We started from an antibody Fv modelled against the PCI domain of eukaryotic translation initiation factor 3 subunit M, from Cryptococcus neoformans var. neoformans serotype D. It sat across a patch of helices and connecting loops, with both its heavy and light chains in contact.

The target sequence was: GLYQSTGNLAKALELLTLALKESVEPTVVERAVLLALAVPNKFELDDVLAVQGVKEQLGKVQGVVELFEGDEVEAIEKGKKWTAENVSLIEGAGIPGFTSETVLRKLRLIALVALCTKSETRQLEYAPIAKALAIEESEVETWVIDAVRSKLIVARISQPQSLIRIHSISS

The starting design was: VH: QVQLQQPGTDLVKPGASVKLSCKASGYTGKFFLMHWVKQRPGQGLEWIGNIISGVDFTNQNEKFKNKATLTVDKSSSTAYMHLSSLTSEDSAVYYCAIRDKPAEYWGQGTTLTVSS VL: DIVMTQSQKFMSTSVGDRVSVTCKASQNVLNYVAWYQQKPGQSPKALIYSASNRYSGVPDRFTGSGSGTDFTLTISDVQSEDLTEYFCEQRYDAPQTFGGGTKLEIK

This is the structural model for those sequences.
């Protein structure tokens, strides 16, 4: 099927997004948003949301869409709540590998990028990162590595100093 | 003008299967979202499911998951609903519809009779 | 499944009157309600989508209102051709579900 790999998910989303122009109603929009959340390297919803009529048909996914458009600081806690309240929607989507953690990972990576963008020194200590992402300091390096692998930032980890040095941020 | 063409009647025996068709003529969009609806005589409307032509999207009422299978032949712009293991409970008018706001198009319905 | 309830199965009215058909959802469906008209022996005709938007070609005398759980179809200046059956439908969640219908009859 269309969901056998990450490339297959992205292709399925591309086709469904094209079809949305002629099929805008809540359950079709819902599937498109959930697919967009499931594509591992996709962090924006704007191509789906830009389709005329889609924003008026968000239905059950209104809450999570707002988190991807809203303030990154509160998004993680609101995301935990939304995913806990919508377990059946997430599991019922039939999208391989798509779980509550798929959504929370994206929210955390977006929060990390936002912190990096706001850093005037191009350095971030582990403690502020851990607080912003609602994680333990021991987990910070794993999240920074994921952000680098996802091409969201270019950064170096300075373990002795418990900080990262930011080289570039993907726009 | 968009028209959804359905056969008017079909008569089948219990236990058999039937494939109901709905041809979309005059529709100019690249994709269409086809809905299927059941109406038993003197009763209300019951949603069976929907399917988008040309993409992997089907959404279906759980009540009908072992009864109805929805498909589309995009080259002929024809949607199909396959009904299996027919009983008298399946005797009904079956409608297809395309929703394309601010318009909505309905077929005239196929009256399916399953003889007991 | 979301239950759509039309508590009045029959309503009596006269040509020229204003009549309101009501529909109640068993849970919040936002504004994702449509209204249909169905004449005997015919397919349904869609009147209203998203609670209050008329479909193309639907006369101005048909208006929809409501949100959440309570929805109303109002027909002003009832015409003889309006004396038929009306259904609501929620499009919020699958399975999409219809109300049981309200038949408008001559008084």
């Amino acid at each position: 099927g269309l969901y056998q790999s990450t490339g297959n998910l992205a292709k399925a989303l591309e086709l469904l997004t094209l079809a949305l122009k002629e099929s805008v109603e809540p359950t079709v929009v819902e599937r498109a948003v959930l697919l967009a959340l499931a594509v591992p390297n996709k962090f924006e919803l704007d191509d789906v949301l830009a389709v005329q009529g889609v924003k008026e048909q968000l239905g059950k996914v209104q809450g999570v869409v707002e988190l991807f458009e809203g303030d990154e600081v509160e998004a993680i806690e609101k995301g935990k709540k939304w995913t806990a309240e919508n377990v059946s929607l997430i599991e019922g989507a039939g999208i391989p590998g798509f779980t509550s953690e798929t959504v929370l990972r994206k929210l955390r990576l977006i929060a990390l990028v936002a912190l990096c963008t706001k850093s005037e020194t191009r350095q971030l200590e582990y403690a502020p990162i851990a607080k912003a992402l609602a994680i333990e300091e021991s987990e910070v390096e794993t999240w920074v590595i994921d952000a680098v692998r996802s091409k969201l930032i270019v950064a170096r980890i300075s373990q002795p100093q418990s900080l990262i040095r930011i080289h570039s941020i993907s726009s | 003008q968009v028209q959804l063409q359905q056969p008017g009647t079909d008569l089948v025996k219990p236990g058999a299967s039937v494939k109901l068709s709905c041809k979309a003529s005059g529709y100019t969009g690249k994709f269409f979202l086809m809905h299927w609806v059941k109406q038993r005589p003197g009763q209300g409307l019951e949603w069976i499911g929907n399917i988008i032509s040309g993409v992997d999207f089907t959404n279906q009422n759980e009540k009908f998951k072992n009864k109805a299978t929805l498909t589309v032949d995009k080259s002929s712009s024809t949607a199909y609903m396959h009904l299996s293991s027919l009983t008298s409970e399946d005797s009904a008018v079956y409608y297809c519809a395309i929703r394309d706001k601010p318009a909505e198009y309905w077929g005239q319905g196929t009256t399916l009779t399953v003889s007991s | 499944d979301i239950v759509m309830t039309q508590s009045q199965k029959f309503m009596s009215t006269s040509v020229g009157d204003r009549v309101s058909v009501t529909c109640k959802a068993s849970q919040n469906v936002l504004n994702y309600v449509a209204w249909y008209q169905q004449k005997p022996g015919q397919s349904p005709k869609a009147l209203i989508y998203s609670a209050s938007n008329r479909y193309s070609g639907v006369p101005d005398r048909f208006t929809g209102s409501g949100s959440g759980t309570d929805f109303t179809l109002t027909i002003s200046d009832v015409q003889s051709e309006d004396l038929t059956e009306y259904f609501c439908e929620q499009r919020y969640d699958a399975p999409q579900t219809f109300g049981g219908g309200t038949k408008l009859e001559i008084k």

The structures and binding effects I'll describe, however plausible, were predicted and never measured. Residues are numbered sequentially along each chain, not by an antibody numbering scheme.

On the heavy side, F31 lay against the target's L18 and A19, and V55 against target L15, while heavy L33, I52 and F57 gathered around target V28. The backbones of heavy K30 and F31 hydrogen-bonded to target E22. Another target glutamate, E25, formed a salt bridge with heavy R99 and hydrogen bonds with heavy H35 and light Q96. On the light side, Y32 lay along the target's stretch from E56 to G59, and Y92 and D93 met target K60. Each mutant was made from the best design so far and compared with it.

The first mutant was heavy I52→L, in CDR-H2, where the isoleucine rested on target V28. It underperformed badly in silico. The model could no longer place the antibody with confidence, so there were no new contacts to read. Leucine is as large and about as hydrophobic as isoleucine but branches one carbon farther out, which suggested that this position was sensitive to shape.

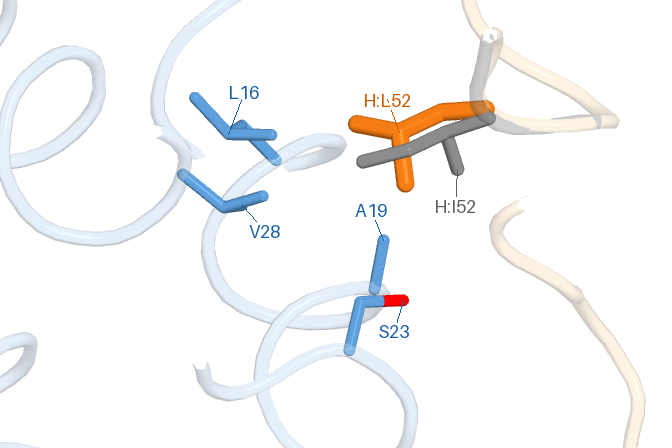
Heavy I52→L laid onto the earlier design's pose, with the old side chain in gray, the new one in orange, and target L16, A19, S23 and V28 in blue. Dashes in these pictures mark polar contacts in a single prediction; some don't hold up in repeat predictions, and the text doesn't count them.

Next came two neighbouring mutations in CDR-H3, heavy D100→A and K101→R. The aspartate had only grazed target E22, and the lysine had hydrogen-bonded to the backbone of target V24. The result was a predicted gain, and both mutations were carried forward. Heavy A100 still grazed target E22, and heavy R101 made only glancing contact with target V24. Elsewhere, light S50 gained a hydrogen bond to target Q57, while light Y92 came off target G59. Removing a negative charge near a glutamate may have helped, as may arginine's greater capacity for hydrogen bonding, but neither mutation was tested alone.

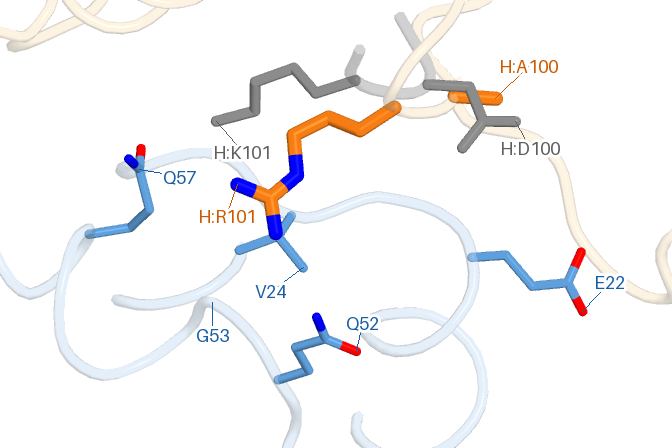
Heavy D100→A and K101→R, with target E22, V24, Q52, G53 and Q57.

Back in CDR-H2, heavy G54→L replaced a glycine that just brushed target L15. The modelled interaction got weaker. The leucine did no more than brush the same residue, although light Y92 regained its contact with target G59. The contacts didn't explain the loss; perhaps the loop needed glycine's backbone freedom.

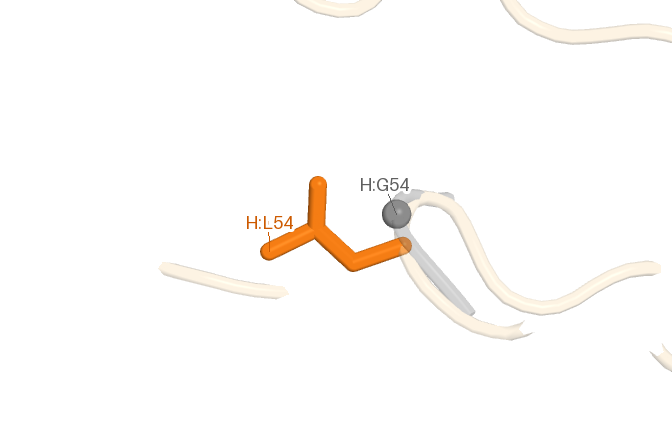
Heavy G54→L, with no target residue near enough to be drawn.

Light Y32→I changed a CDR-L1 tyrosine that lay against target P26, Q57 and G59 and hydrogen-bonded to the backbone of target E56, L58 and G59. This was predicted to diminish binding sharply. The isoleucine kept only the contact with target P26. Heavy L33 also lost target S23, while light Y92 picked up target G59. A shorter side chain with neither ring nor hydroxyl presumably could not reach that stretch of backbone or bond to it.

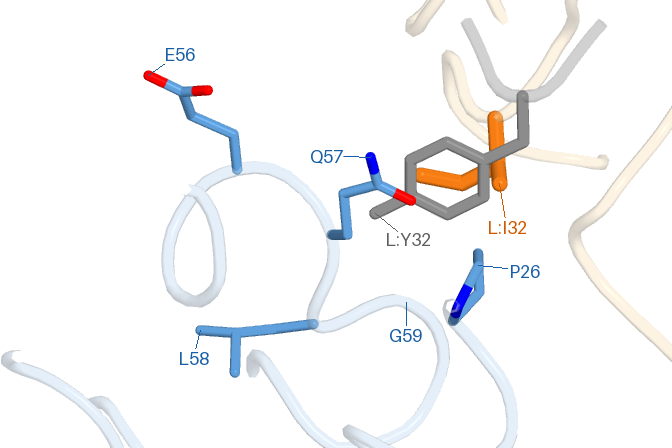
Light Y32→I, with target P26, E56, Q57, L58 and G59.

In CDR-H3, heavy R99→L replaced the arginine that formed the salt bridge with target E25. By the model, this mutant was less likely to bind. The leucine scarcely reached target S23 and E25, and although heavy H35 now pressed against that glutamate, light Q96 lost its hydrogen bond to it. The likely cost was a carboxylate left in the interface without its countercharge.

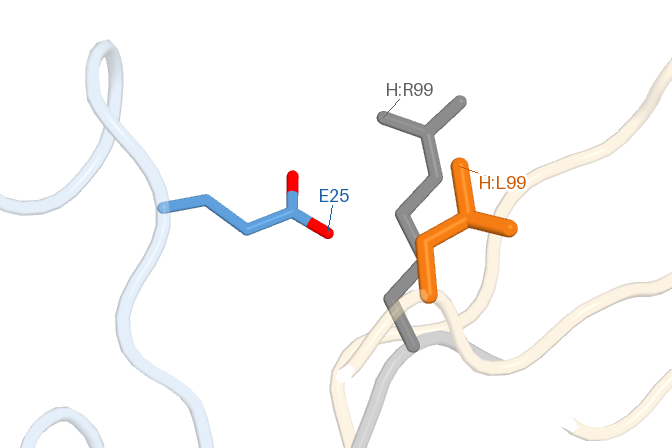
Heavy R99→L, with target E25.

The next mutant combined heavy L33→I in CDR-H1 with light Y92→R in CDR-L3. The leucine had sat against target S23, E25 and V28, and the tyrosine against target K60. Together they produced a large predicted loss, with no reliable placement of the antibody. An arginine beside a lysine could be repelled, and isoleucine's branching could fit poorly, but either mutation might have been responsible.

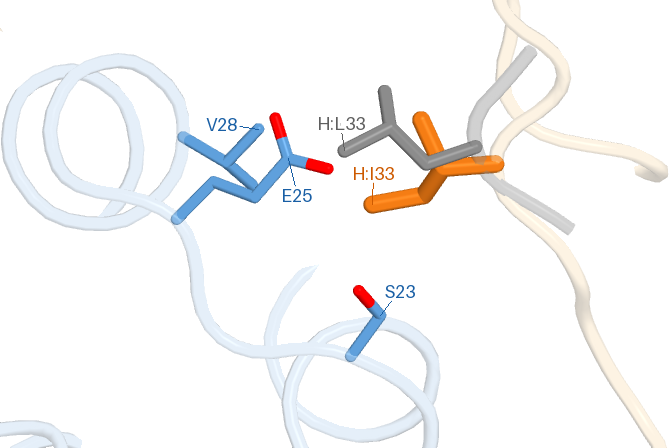
Heavy L33→I, with target S23, E25 and V28.

Another pair was heavy G29→N and light D93→N. The glycine, in CDR-H1, made marginal contact with target E22, while the aspartate, in CDR-L3, lay against target K60 and formed a salt bridge with it. The modelled interaction became far weaker, and the pose uncertain. Asparagine keeps roughly the shape of aspartate without the charge, so losing the salt bridge was one plausible cause. Restricting the backbone at the glycine was another.

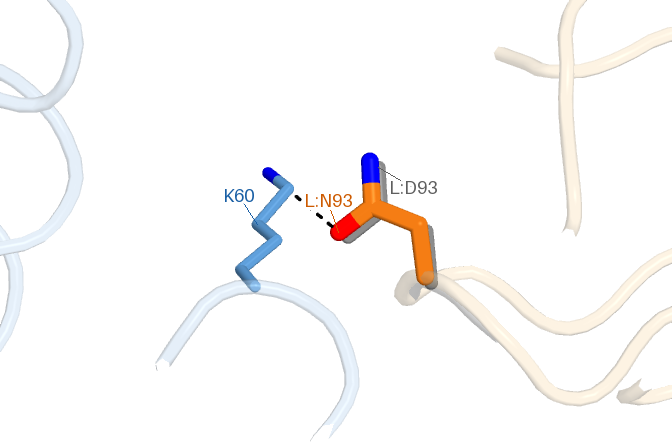
Light D93→N, with target K60.

Then came two prolines, heavy I52→P and light A94→P. The isoleucine rested on target V28, and the alanine, in CDR-L3, only skimmed target T27. This mutant underperformed by a wide margin in silico and gave no trustworthy pose. Proline constrains the backbone and removes its amide hydrogen, so either loop might have been distorted, on top of losing the isoleucine's fit.

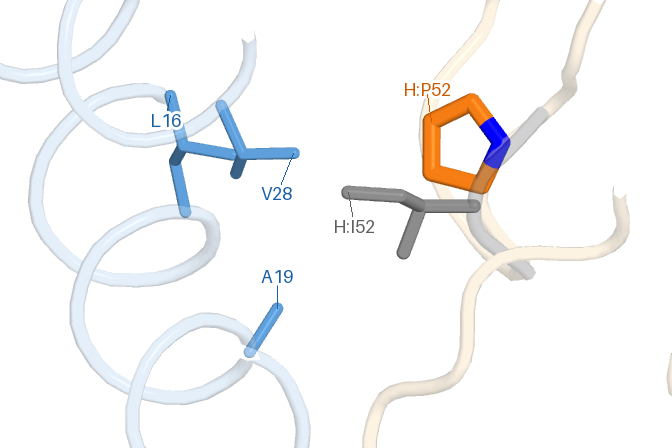
Heavy I52→P laid onto the earlier design's pose, with target L16, A19 and V28.

Heavy Y27→F was tried together with heavy I52→K. In the best design so far, that CDR-H1 tyrosine hydrogen-bonded to target E22, and the isoleucine still met target V28. The model judged the mutant much less likely to bind and could not settle on a pose. Phenylalanine lacks the hydroxyl for such a bond, and lysine would bring a charge to a hydrophobic surface. Every replacement of heavy I52 had accompanied a large predicted loss, though only leucine was tested alone.

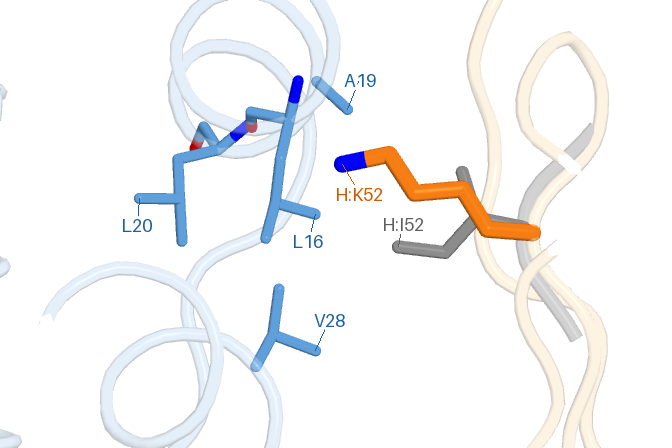
Heavy I52→K laid onto the earlier design's pose, with target L16, A19, L20 and V28.

Heavy F31→Y added a hydroxyl to a CDR-H1 residue that lay against target L18, A19 and E22, with a backbone hydrogen bond to that glutamate. It outperformed the best design so far in silico and was carried forward. The tyrosine made the same contacts, so they didn't account for the gain. Possibly the hydroxyl suited a partly exposed site while the ring preserved the packing.

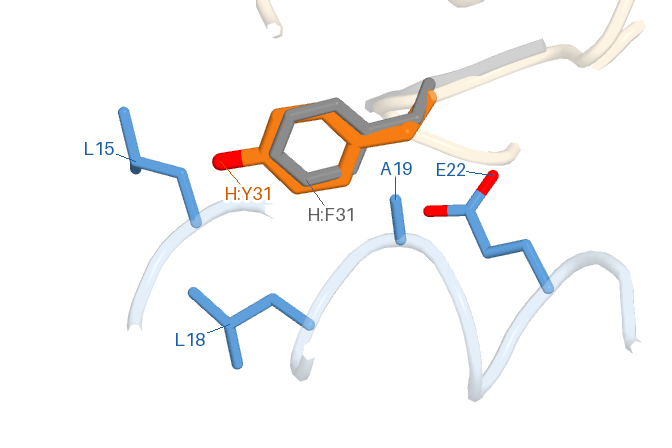
Heavy F31→Y, with target L15, L18, A19 and E22.

On that background, heavy L33→F was paired with heavy V55→A. The leucine contacted target S23, E25 and V28, and the valine, in CDR-H2, now touched both L15 and L16 of the target. The predicted loss was large, and no dependable pose emerged. The ring may have crowded one site, or the alanine may have left a gap at the other.

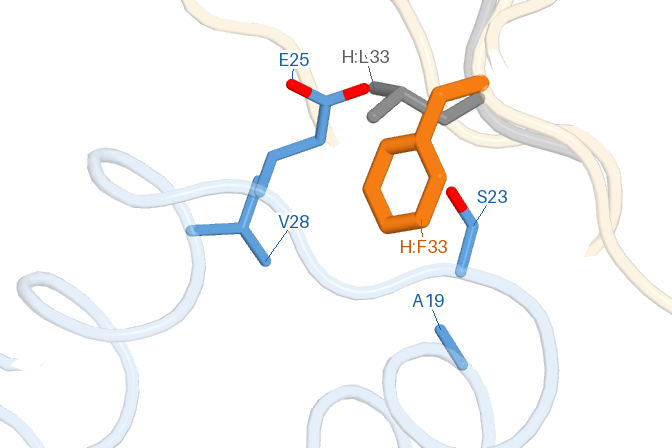
Heavy L33→F, with target A19, S23, E25 and V28.

Heavy L33→F then appeared with heavy T58→I. The leucine had those same partners, whereas the CDR-H2 threonine had no consistent contact with the target. This pair was predicted to diminish binding, though less severely. The phenylalanine kept the leucine's contacts and added target A19. However, heavy I52 lost that same alanine, heavy F57 lost target T27, and heavy Y27 lost its hydrogen bond to target E22. The larger ring seemed to displace its neighbours, although an indirect effect of heavy T58→I could not be excluded.

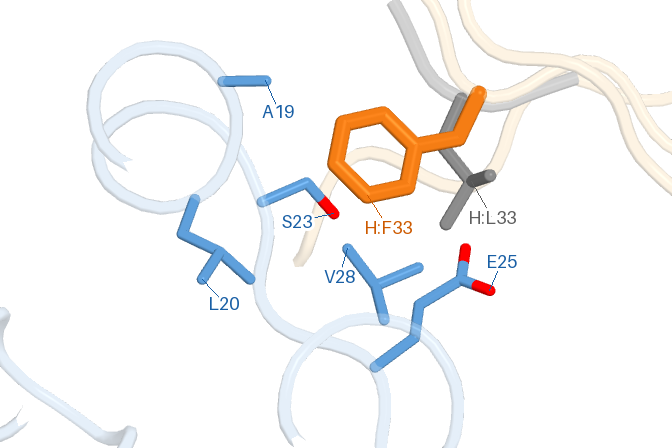
Heavy L33→F, with target A19, L20, S23, E25 and V28.

Heavy Y31→P came with heavy V55→T. The tyrosine lay against target L18, A19 and E22 and bonded to the glutamate through its backbone, and the valine touched target L15 and L16. The modelled interaction weakened greatly. Proline kept target L18 and A19 but lost E22, and threonine kept only target L15. Heavy K30 traded its backbone hydrogen bond to target E22 for a salt bridge, heavy I52 shifted from target A19 to L16, heavy L33 lost target E25, and heavy F57 gained target Y3. Proline's inability to donate a backbone hydrogen bond probably contributed, but so might threonine's polarity beside two leucines.

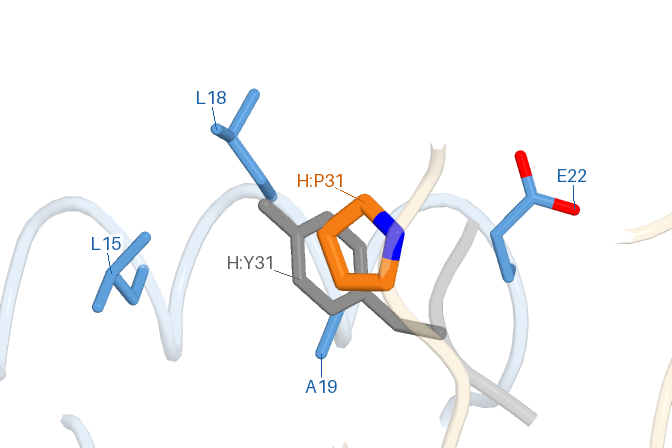
Heavy Y31→P, with target L15, L18, A19 and E22.

One position along in CDR-H1, heavy K30→H replaced a lysine whose backbone hydrogen-bonded to target E22. Predicted binding was essentially unchanged, and the lysine stayed. Histidine made the same bond, presumably because a backbone contact depended little on which of these side chains was attached.

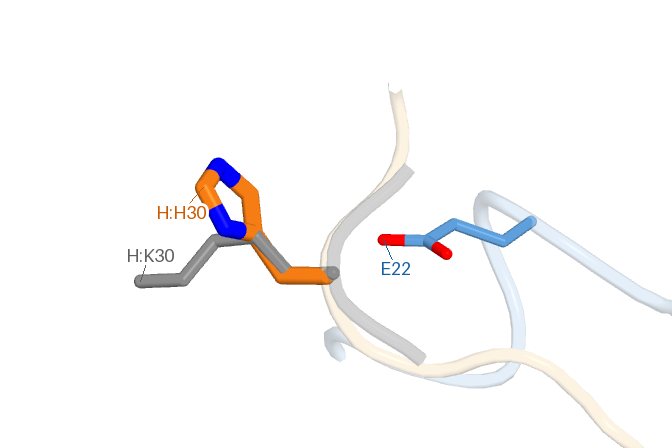
Heavy K30→H, with target E22.

The best design overall therefore carried heavy F31→Y, D100→A and K101→R, and it far outperformed the starting design in silico.

Its sequence was: VH: QVQLQQPGTDLVKPGASVKLSCKASGYTGKYFLMHWVKQRPGQGLEWIGNIISGVDFTNQNEKFKNKATLTVDKSSSTAYMHLSSLTSEDSAVYYCAIRARPAEYWGQGTTLTVSS VL: DIVMTQSQKFMSTSVGDRVSVTCKASQNVLNYVAWYQQKPGQSPKALIYSASNRYSGVPDRFTGSGSGTDFTLTISDVQSEDLTEYFCEQRYDAPQTFGGGTKLEIK

Its interface was predicted with confidence. In this model, heavy R101 made a backbone-to-backbone hydrogen bond with target E22 and lay against target Q52, bonding to both its side chain and its backbone. Those contacts had not been evident when the arginine was introduced.

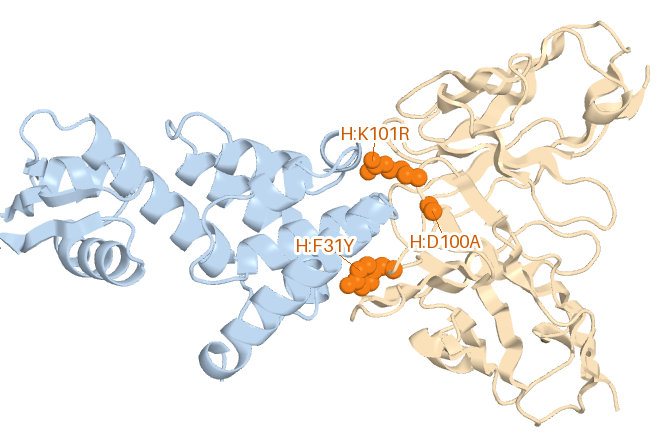
The whole final complex, with the target in pale blue, the binder in pale orange, and the side chains that differ from the start as orange spheres.

So what did this target want from a binder? The predictions favored polar partners for its two glutamates: arginine at heavy 99, supported by heavy H35 and light Q96, for target E25, and heavy Y27 with the backbone of heavy 30 and 31 for target E22. Against the hydrophobic helical surface, they favored isoleucine at heavy 52 and an aromatic ring at heavy 31, tyrosine over phenylalanine. They also favored tyrosine at light 32, reaching the target's backbone from E56 to G59. On the evidence of paired mutations only, they preferred heavy L33, V55, A100 and R101, with light Y92 and D93 beside target K60. The changes to avoid were those that removed a charged or hydrogen-bonding partner, reshaped heavy 52 even slightly, or added bulk at heavy G54, and, less certainly, those that put a ring at heavy 33 or new prolines in the contacting loops.